Side-chain swaps in a nanobody against a Paenibacillus OmpR/PhoB-type domain

The target was an OmpR/PhoB-type domain-containing protein from Paenibacillus.

Target sequence: MSENIKNVTFLRDHCYVDFDRAIFVNHDLPCALSRIETSLLTCLVSKLGHIVTYGELIIFVTEPITPNELHVHMSRIRKKIEDKSTSNNLISVRGVGYILIST

Starting nanobody, numbered sequentially along the chain: EVQLVESGGGLVQPGGSLRLSCAASGFTISSAISAWYRQAPGKGRELVAGINPNDIIHYADSVKGRFTISRDNAKNTLYLQMNSLRPEDTAVYYCAARVRVRLRIIWKEHWGQGTLVTVSS

A model of the two together, with the target as the first chain:
């Protein structure tokens, strides 16, 4: 018997990442995610609520990126997933890594 | 039923070399995101080196040029070649692997028991 598994992760009510489509959906409004952004979110979701170090994030993507490039990509993700009425789901731990939380 | 078993730790003089091995069972090492971590006494665990299924490799700055991560797919084994060892490399070294759960986005993280490396004269 096959499982019917959706490849989505909710960060908050009505806001989710769809990994099959590489989009973030905010109350039915989709926003495209790049290949790198999707890979980084996959990594963060695998340890949801826990720190993922910079090195762990870098080895998870399919192409070489520098720490500076990592921070640029993470900033782009943050802007796509945040909204004015809610708390930030992507927490930076300076000098260590990032935490993705679900609320 | 995933298992990771480290070996190759020991006592070595500064400037010496050791090769750590991590035998994997219950999954295919080439399809995992695999890494070596270390934990020195009184310190947090830190990533030493990692390798992904596309052979993208990352090293901690403190070990670049001295350590080499590799794997042997036929033996299903991850390696860490440690050269030019220093007293500050003294730590328990752990093998870790993230294995994808089929049909899901979730990667399960698995750890070995650790192997002690002591660098002292």
């Amino acid at each position: 018997m096959s499982e019917n598994i959706k490849n989505v992760t909710f960060l908050r009510d009505h806001c989710y990442v769809d990994f099959d489509r590489a989009i973030f959906v905010n109350h039915d409004l989709p926003c495209a995610l790049s290949r790198i952004e999707t890979s980084l979110l996959t990594c963060l979701v695998s340890k949801l609520g826990h720190i993922v170090t910079y090195g762990e994030l870098i080895i998870f993507v399919t192409e070489p990126i520098t720490p500076n490039e990592l921070h640029v990509h993470m900033s782009r993700i943050r802007k796509k997933i945040e909204d004015k009425s809610t708390s930030n789901n992507l927490i930076s731990v300076r000098g260590v890594g990032y935490i993705l939380i679900s609320t | 039923e995933v298992q990771l078993v480290e070996s190759g730790g020991g006592l070595v003089q500064p400037g010496g070399s050791l090769r750590l091995s991590c035998a994997a069972s219950g999954f295919t090492i080439s399809s995992a995101i695999s890494a070596w971590y270390r934990q020195a006494p009184g310190k947090g665990r830190e990533l030493v080196a990692g390798i992904n299924p596309n052979d993208i490799i990352h090293y901690a700055d403190s070990v670049k040029g001295r350590f080499t991560i590799s794997r042997d797919n036929a033996k299903n084994t991850l390696y860490l070649q440690m050269n030019s060892l220093r007293p500050e490399d003294t730590a328990v070294y752990y093998c870790a692997a993230r294995v994808r759960v089929r049909l899901r986005i979730i990667w399960k993280e698995h750890w070995g028991q650790g192997t002690l490396v002591t660098v002292s004269s």

All structures and binding outcomes here were predicted by computer, and none was measured.

The starting nanobody served as the first reference. I56S shortened a CDR2 isoleucine that lay against target loop residues T62, E63 and P64. With this swap, predicted affinity fell. The variant could not be placed reliably on the target, but serine was plausibly too small to cover that loop.

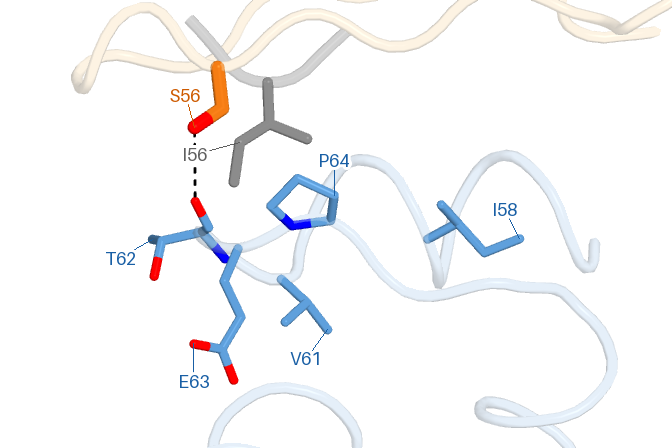
I56S beside target T62, E63 and P64, with the old side chain gray, the new one orange and target residues blue. Each close-up shows one of several predicted models, with close polar atoms joined by dashes; the text goes by what most predictions agree on, which may be fewer bonds.

I105G+W107N changed two CDR3 residues that rested on target phenylalanines, I105 on F19 and W107 on F60. The calculation suggested poorer binding and gave no dependable structure. Stripping nonpolar surface from both contacts was a likely cause, though their shares could not be separated.

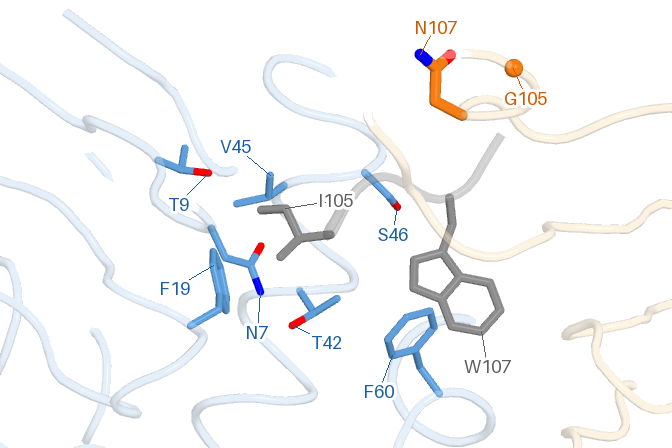
I105G+W107N overlaid on the reference complex, near target F19 and F60.

In N52M+R104A, the CDR2 asparagine had hydrogen bonded to the target backbone at I59 and V61, and the CDR3 arginine had touched target I5. The change hurt predicted binding, and the binding mode became uncertain. Methionine cannot reproduce those amide hydrogen bonds, which made it a reasonable suspect, although it was not tested alone.

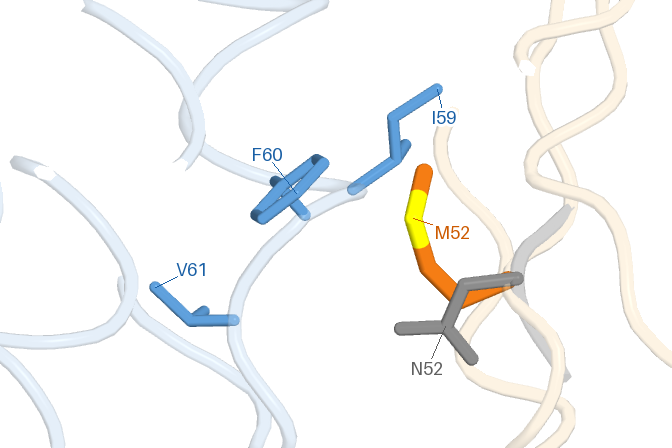
N52M overlaid on the reference complex, near target I59, F60 and V61.

I105G+W107L returned to the binder residues covering target F19 and F60, this time with leucine at 107. Per the model, it impaired recognition of the target, and no clear arrangement emerged. Keeping 107 hydrophobic was apparently not enough once its ring and the side chain at 105 were both gone.

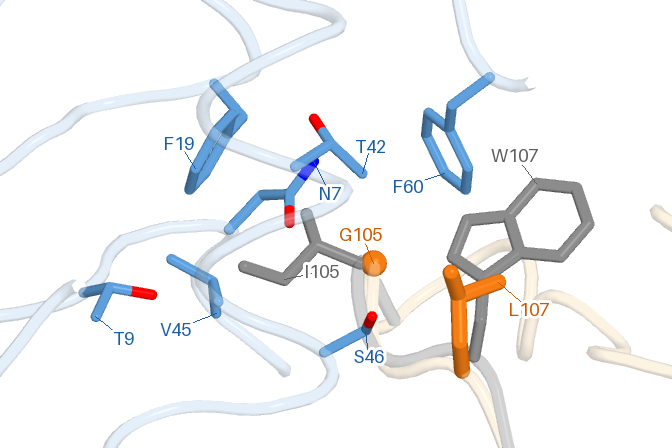
I105G+W107L superimposed on the reference complex, around target F19 and F60.

Next came E109D, at the CDR3 glutamate that formed a salt bridge with target K47. Modelled binding was diminished by it. The new contacts could not be assigned, but aspartate keeps the charge and is one carbon shorter, so reach probably mattered.

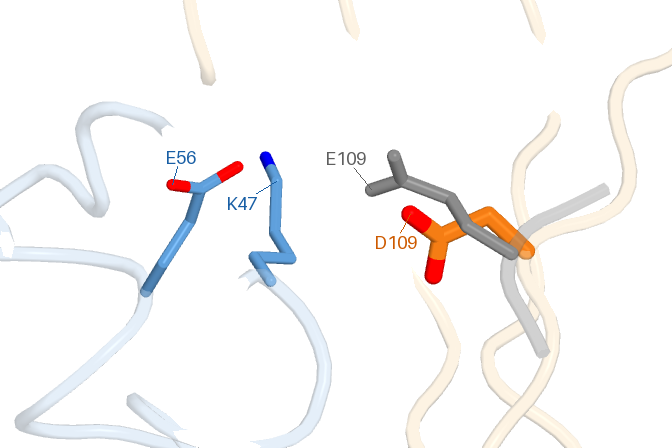
E109D with target K47 and E56.

I56Q+E109D altered both the isoleucine on the target's T62 to P64 loop and the glutamate paired with target K47. With these swaps built in, the nanobody was expected to be a looser partner. It had no well-defined placement, and since E109D had already lost ground alone, the result said little about glutamine.

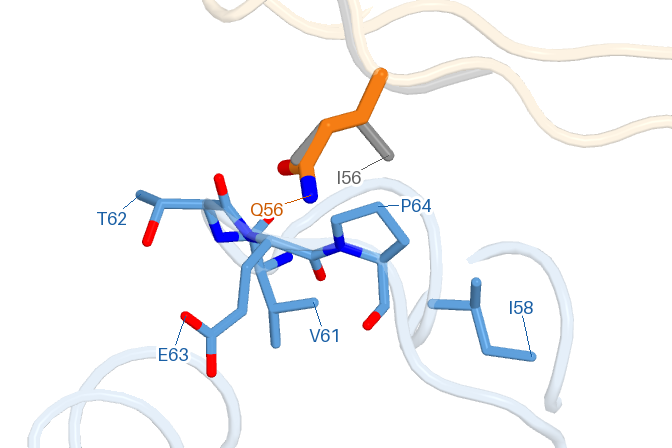
I56Q overlaid on the reference complex, beside target T62, E63 and P64.

I33K put a lysine in CDR1, where isoleucine sat against I59 and F60 of a target helix. With this swap, computed affinity dropped. There was no trustworthy structure to inspect, but a long, charged side chain probably suited that hydrophobic patch poorly.

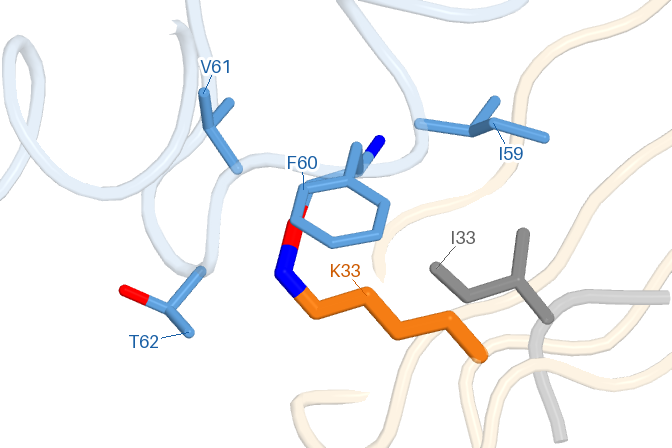
I33K next to target I59 and F60.

I56H+H58Y, still made on the starting design, changed two CDR2 residues: I56 on the target's T62 to P64 loop, and H58 on target G55 and I59. The calculation suggested far better binding, and this variant became the reference. H56 lay against target I58, E63 and P64, while Y58 kept the histidine's partners and added target I58. Elsewhere, binder R98 gained a hydrogen bond to target S46, and binder I105 reached target T42. The two rings may have covered the helix and adjoining loop more fully, though neither swap could take the credit alone.

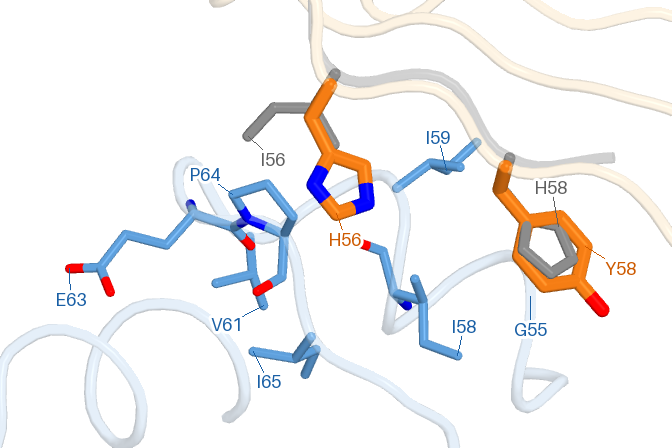
I56H+H58Y with target G55, I58, I59, E63 and P64.

R104S replaced a CDR3 arginine that now only grazed target N7. The change helped predicted binding and was carried into the reference. Serine grazed N7 too, and binder I105 lost its contact with target T42, so the contacts did not explain the gain. Possibly a long, flexible, charged side chain was a liability where it had so little to hold.

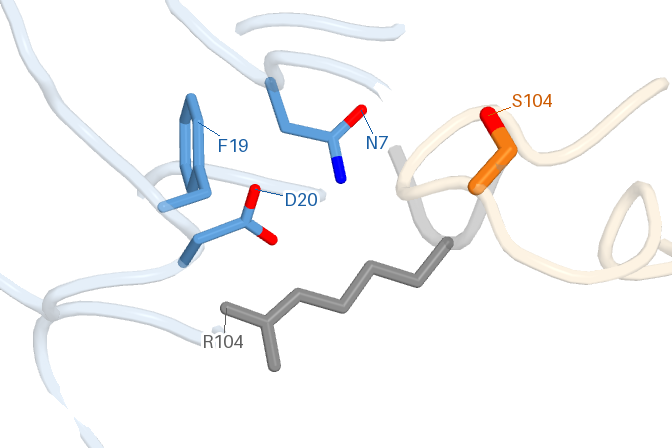
R104S near target N7, F19 and D20.

I105M exchanged the isoleucine seated on target loop residues N7 and F19 for an unbranched side chain. Per the model, it severely impaired recognition. Methionine only skimmed target N7 and T42 and no longer covered F19, and a new hydrogen bond from binder N54 to the backbone of target T62 did not compensate. The stiffer isoleucine seemed to fill this site better.

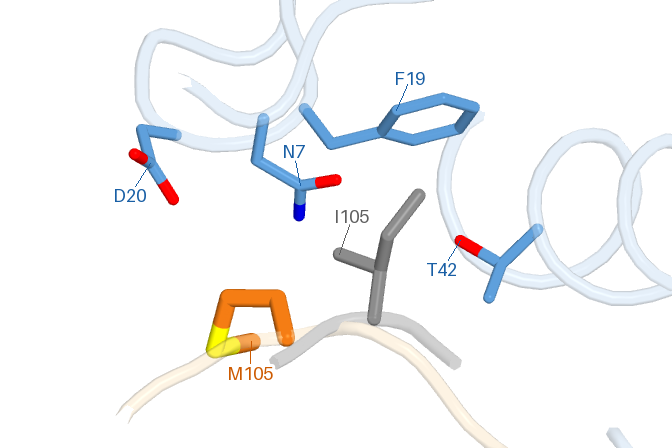
I105M among target N7, F19 and T42.

Y58V was examined next, removing the binder ring that spanned target G55, I58 and I59. Predicted binding was greatly diminished. Valine kept both isoleucine contacts but lost G55, while binder H56 picked up target I58 again. Glycine leaves an open, shallow spot on a helix, which a flat ring could probably cover and a short valine could not.

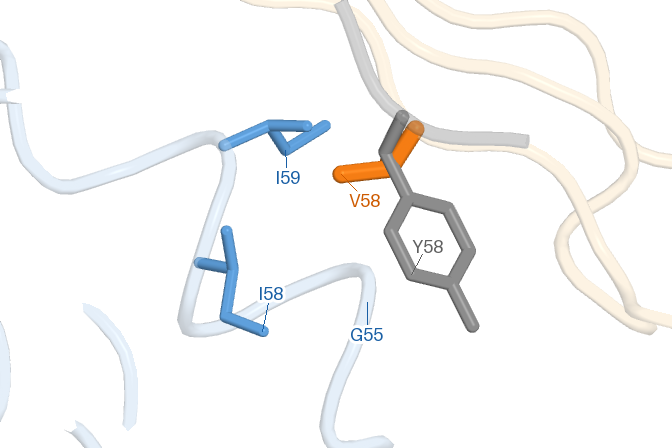
Y58V against target G55, I58 and I59.

W107Y put a smaller aromatic in place of the tryptophan on target F60. With tyrosine built in, the nanobody was expected to be about as tight a partner as before, and the reference kept W107. Tyrosine still rested on F60, and binder H56 again met target I58. A single aromatic ring was apparently sufficient here.

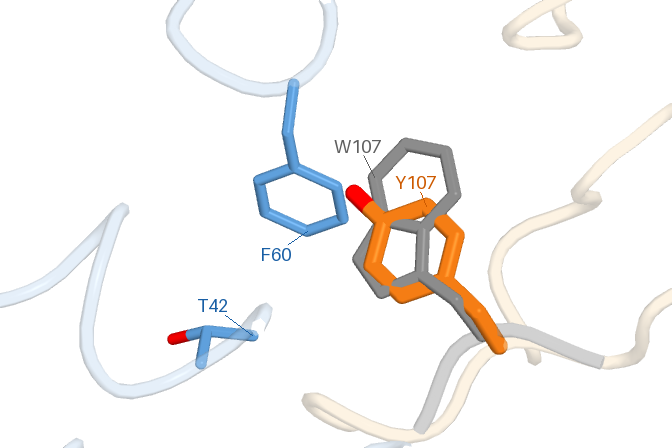
W107Y with target T42 and F60.

S34M+R98F changed a CDR1 serine with no consistent target contact and a CDR3 arginine that hydrogen bonded to target S46 and leaned on F60. With the pair, predicted affinity fell sharply. M34 found no lasting partner, and F98 kept the F60 contact but lost the hydrogen bond. Losing arginine's polar tip was a plausible cause, though this variant did not isolate it.

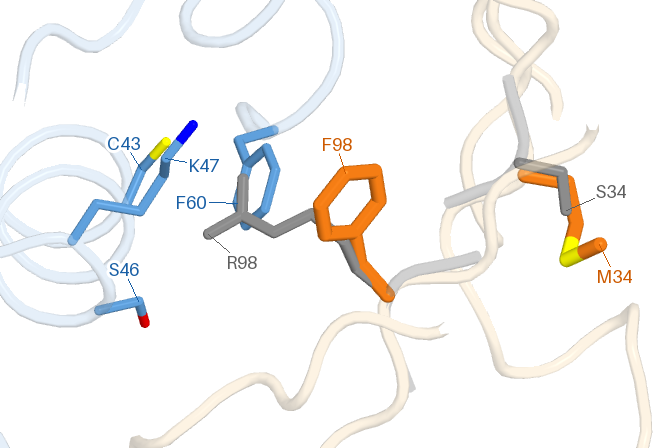
S34M+R98F with target S46, K47 and F60.

N54H replaced a CDR2 asparagine lying against target T62. The calculation suggested essentially unchanged binding, so N54 stayed. Histidine made the same contact, implying that this spot could accommodate a somewhat larger polar side chain.

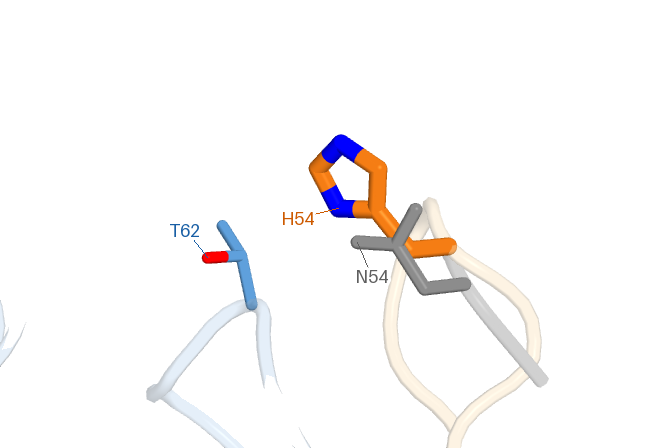
N54H beside target T62.

I33L moved the branch point of the binder side chain that sat on target I59 and F60. The change badly hurt predicted binding. Leucine touched the same two residues, so the contacts alone gave no explanation. Together with the lysine result, this suggested that the site depended on isoleucine's shape as well as its hydrophobicity.

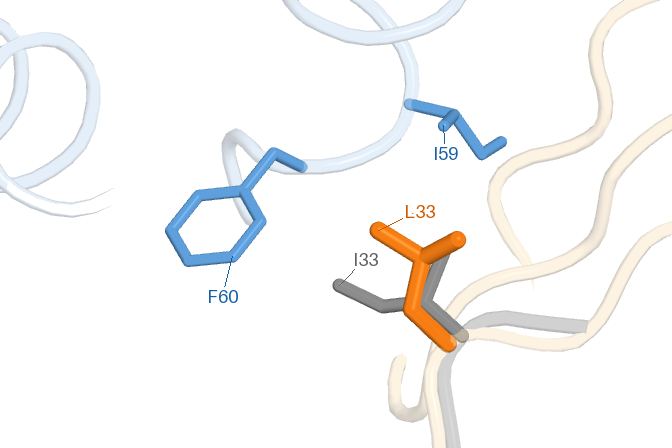
I33L against target I59 and F60.

S34M+I106L changed a CDR1 and a CDR3 residue, neither in stable contact with the target. Per the model, it enhanced recognition, and both swaps entered the reference. L106 now met V45 on a target helix, binder W107 made a backbone hydrogen bond to target S46, and binder E109 settled against target K47. M34 still had no regular contact. The new interactions hinted that leucine seated CDR3 better, but an indirect contribution from methionine could not be excluded.

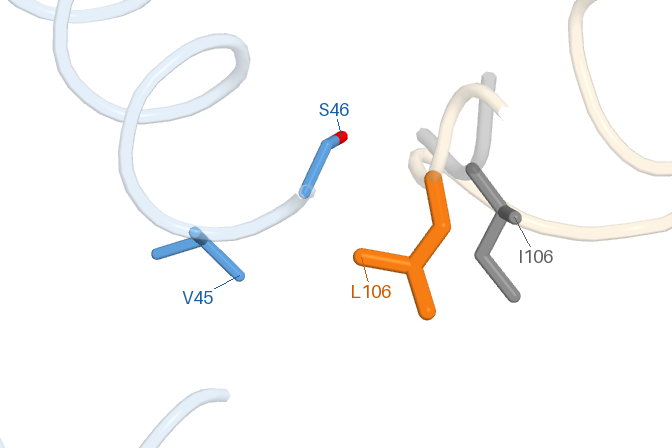
I106L near target V45 and S46.

Next, I105Y+E109W enlarged the isoleucine on target N7 and F19 and the glutamate that paired with target K47 while lying near the like-charged E56. Modelled binding was strongly diminished. Y105 kept both partners, but W109 only brushed target S46, K47 and E56. The binder also lost the L106 contact with target V45 and the W107 hydrogen bond to S46, although its R98 regained target S46 and F60. Losing the salt bridge probably outweighed any relief from charge repulsion, and either bulky residue could have shifted CDR3.

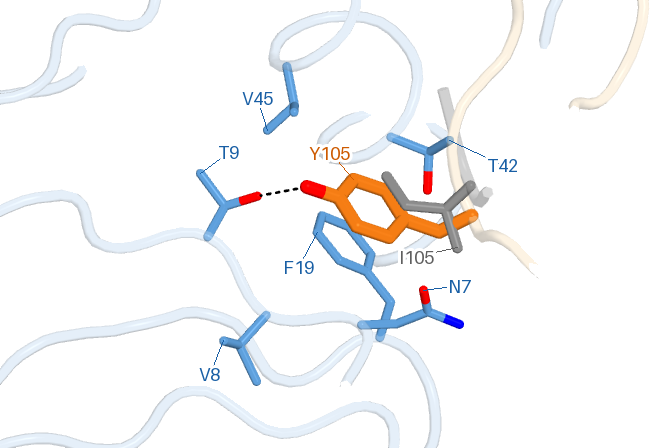
I105Y among target N7, F19, T42 and V45.

N54D+Y58D put two acids into CDR2, where N54 touched target T62 and Y58 covered target G55, I58 and I59. So engineered, the nanobody was expected to be a much looser partner. D54 made only glancing contact with T62, as did D58 with I58 and I59, and binder E109 no longer nestled against target K47. A short, charged residue on a nonpolar helix face was a likely problem, consistent with Y58V, though N54D may have added to it.

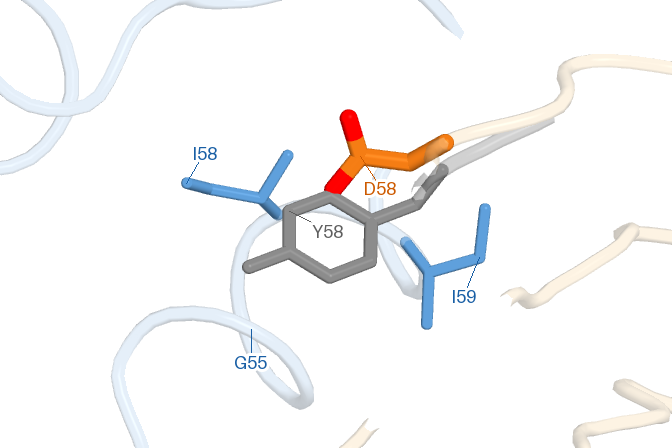
Y58D against target G55, I58 and I59.

The best design overall was the starting nanobody with S34M+I56H+H58Y+R104S+I106L. It was predicted to bind far better than the start, and its interface was modelled with confidence.

Final sequence: EVQLVESGGGLVQPGGSLRLSCAASGFTISSAIMAWYRQAPGKGRELVAGINPNDHIYYADSVKGRFTISRDNAKNTLYLQMNSLRPEDTAVYYCAARVRVRLSILWKEHWGQGTLVTVSS

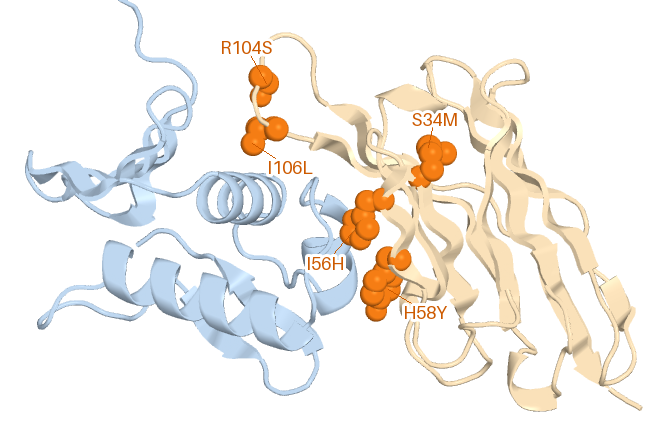
The whole final complex, with the target pale blue, the binder pale orange and side chains that differ from the start as orange spheres.

Overall, the predictions favored a binder that closely covered the target helix from G55 to F60. That meant isoleucine at binder position 33, where even leucine was costly, and tyrosine at 58 paired with histidine at 56 beside target P64. Position 107 did well with either tryptophan or tyrosine on target F60. Framework residues Y37 and L47, never varied, met the same helix around G55 and E56. Beyond it, the model preferred binder I105 on target N7 and F19, and L106, which arrived with M34, on target V45.

The favored polar contacts were binder N52 on the target backbone at I59 and V61, and a full-length glutamate at 109 reaching target K47. Binder position 54 accepted asparagine or histidine, and 104 did better as serine than as arginine. The predictions argued against charge on the nonpolar helix face, small side chains at 56 or 58, methionine at 105 and, less certainly, nonpolar replacements for N52 or R98.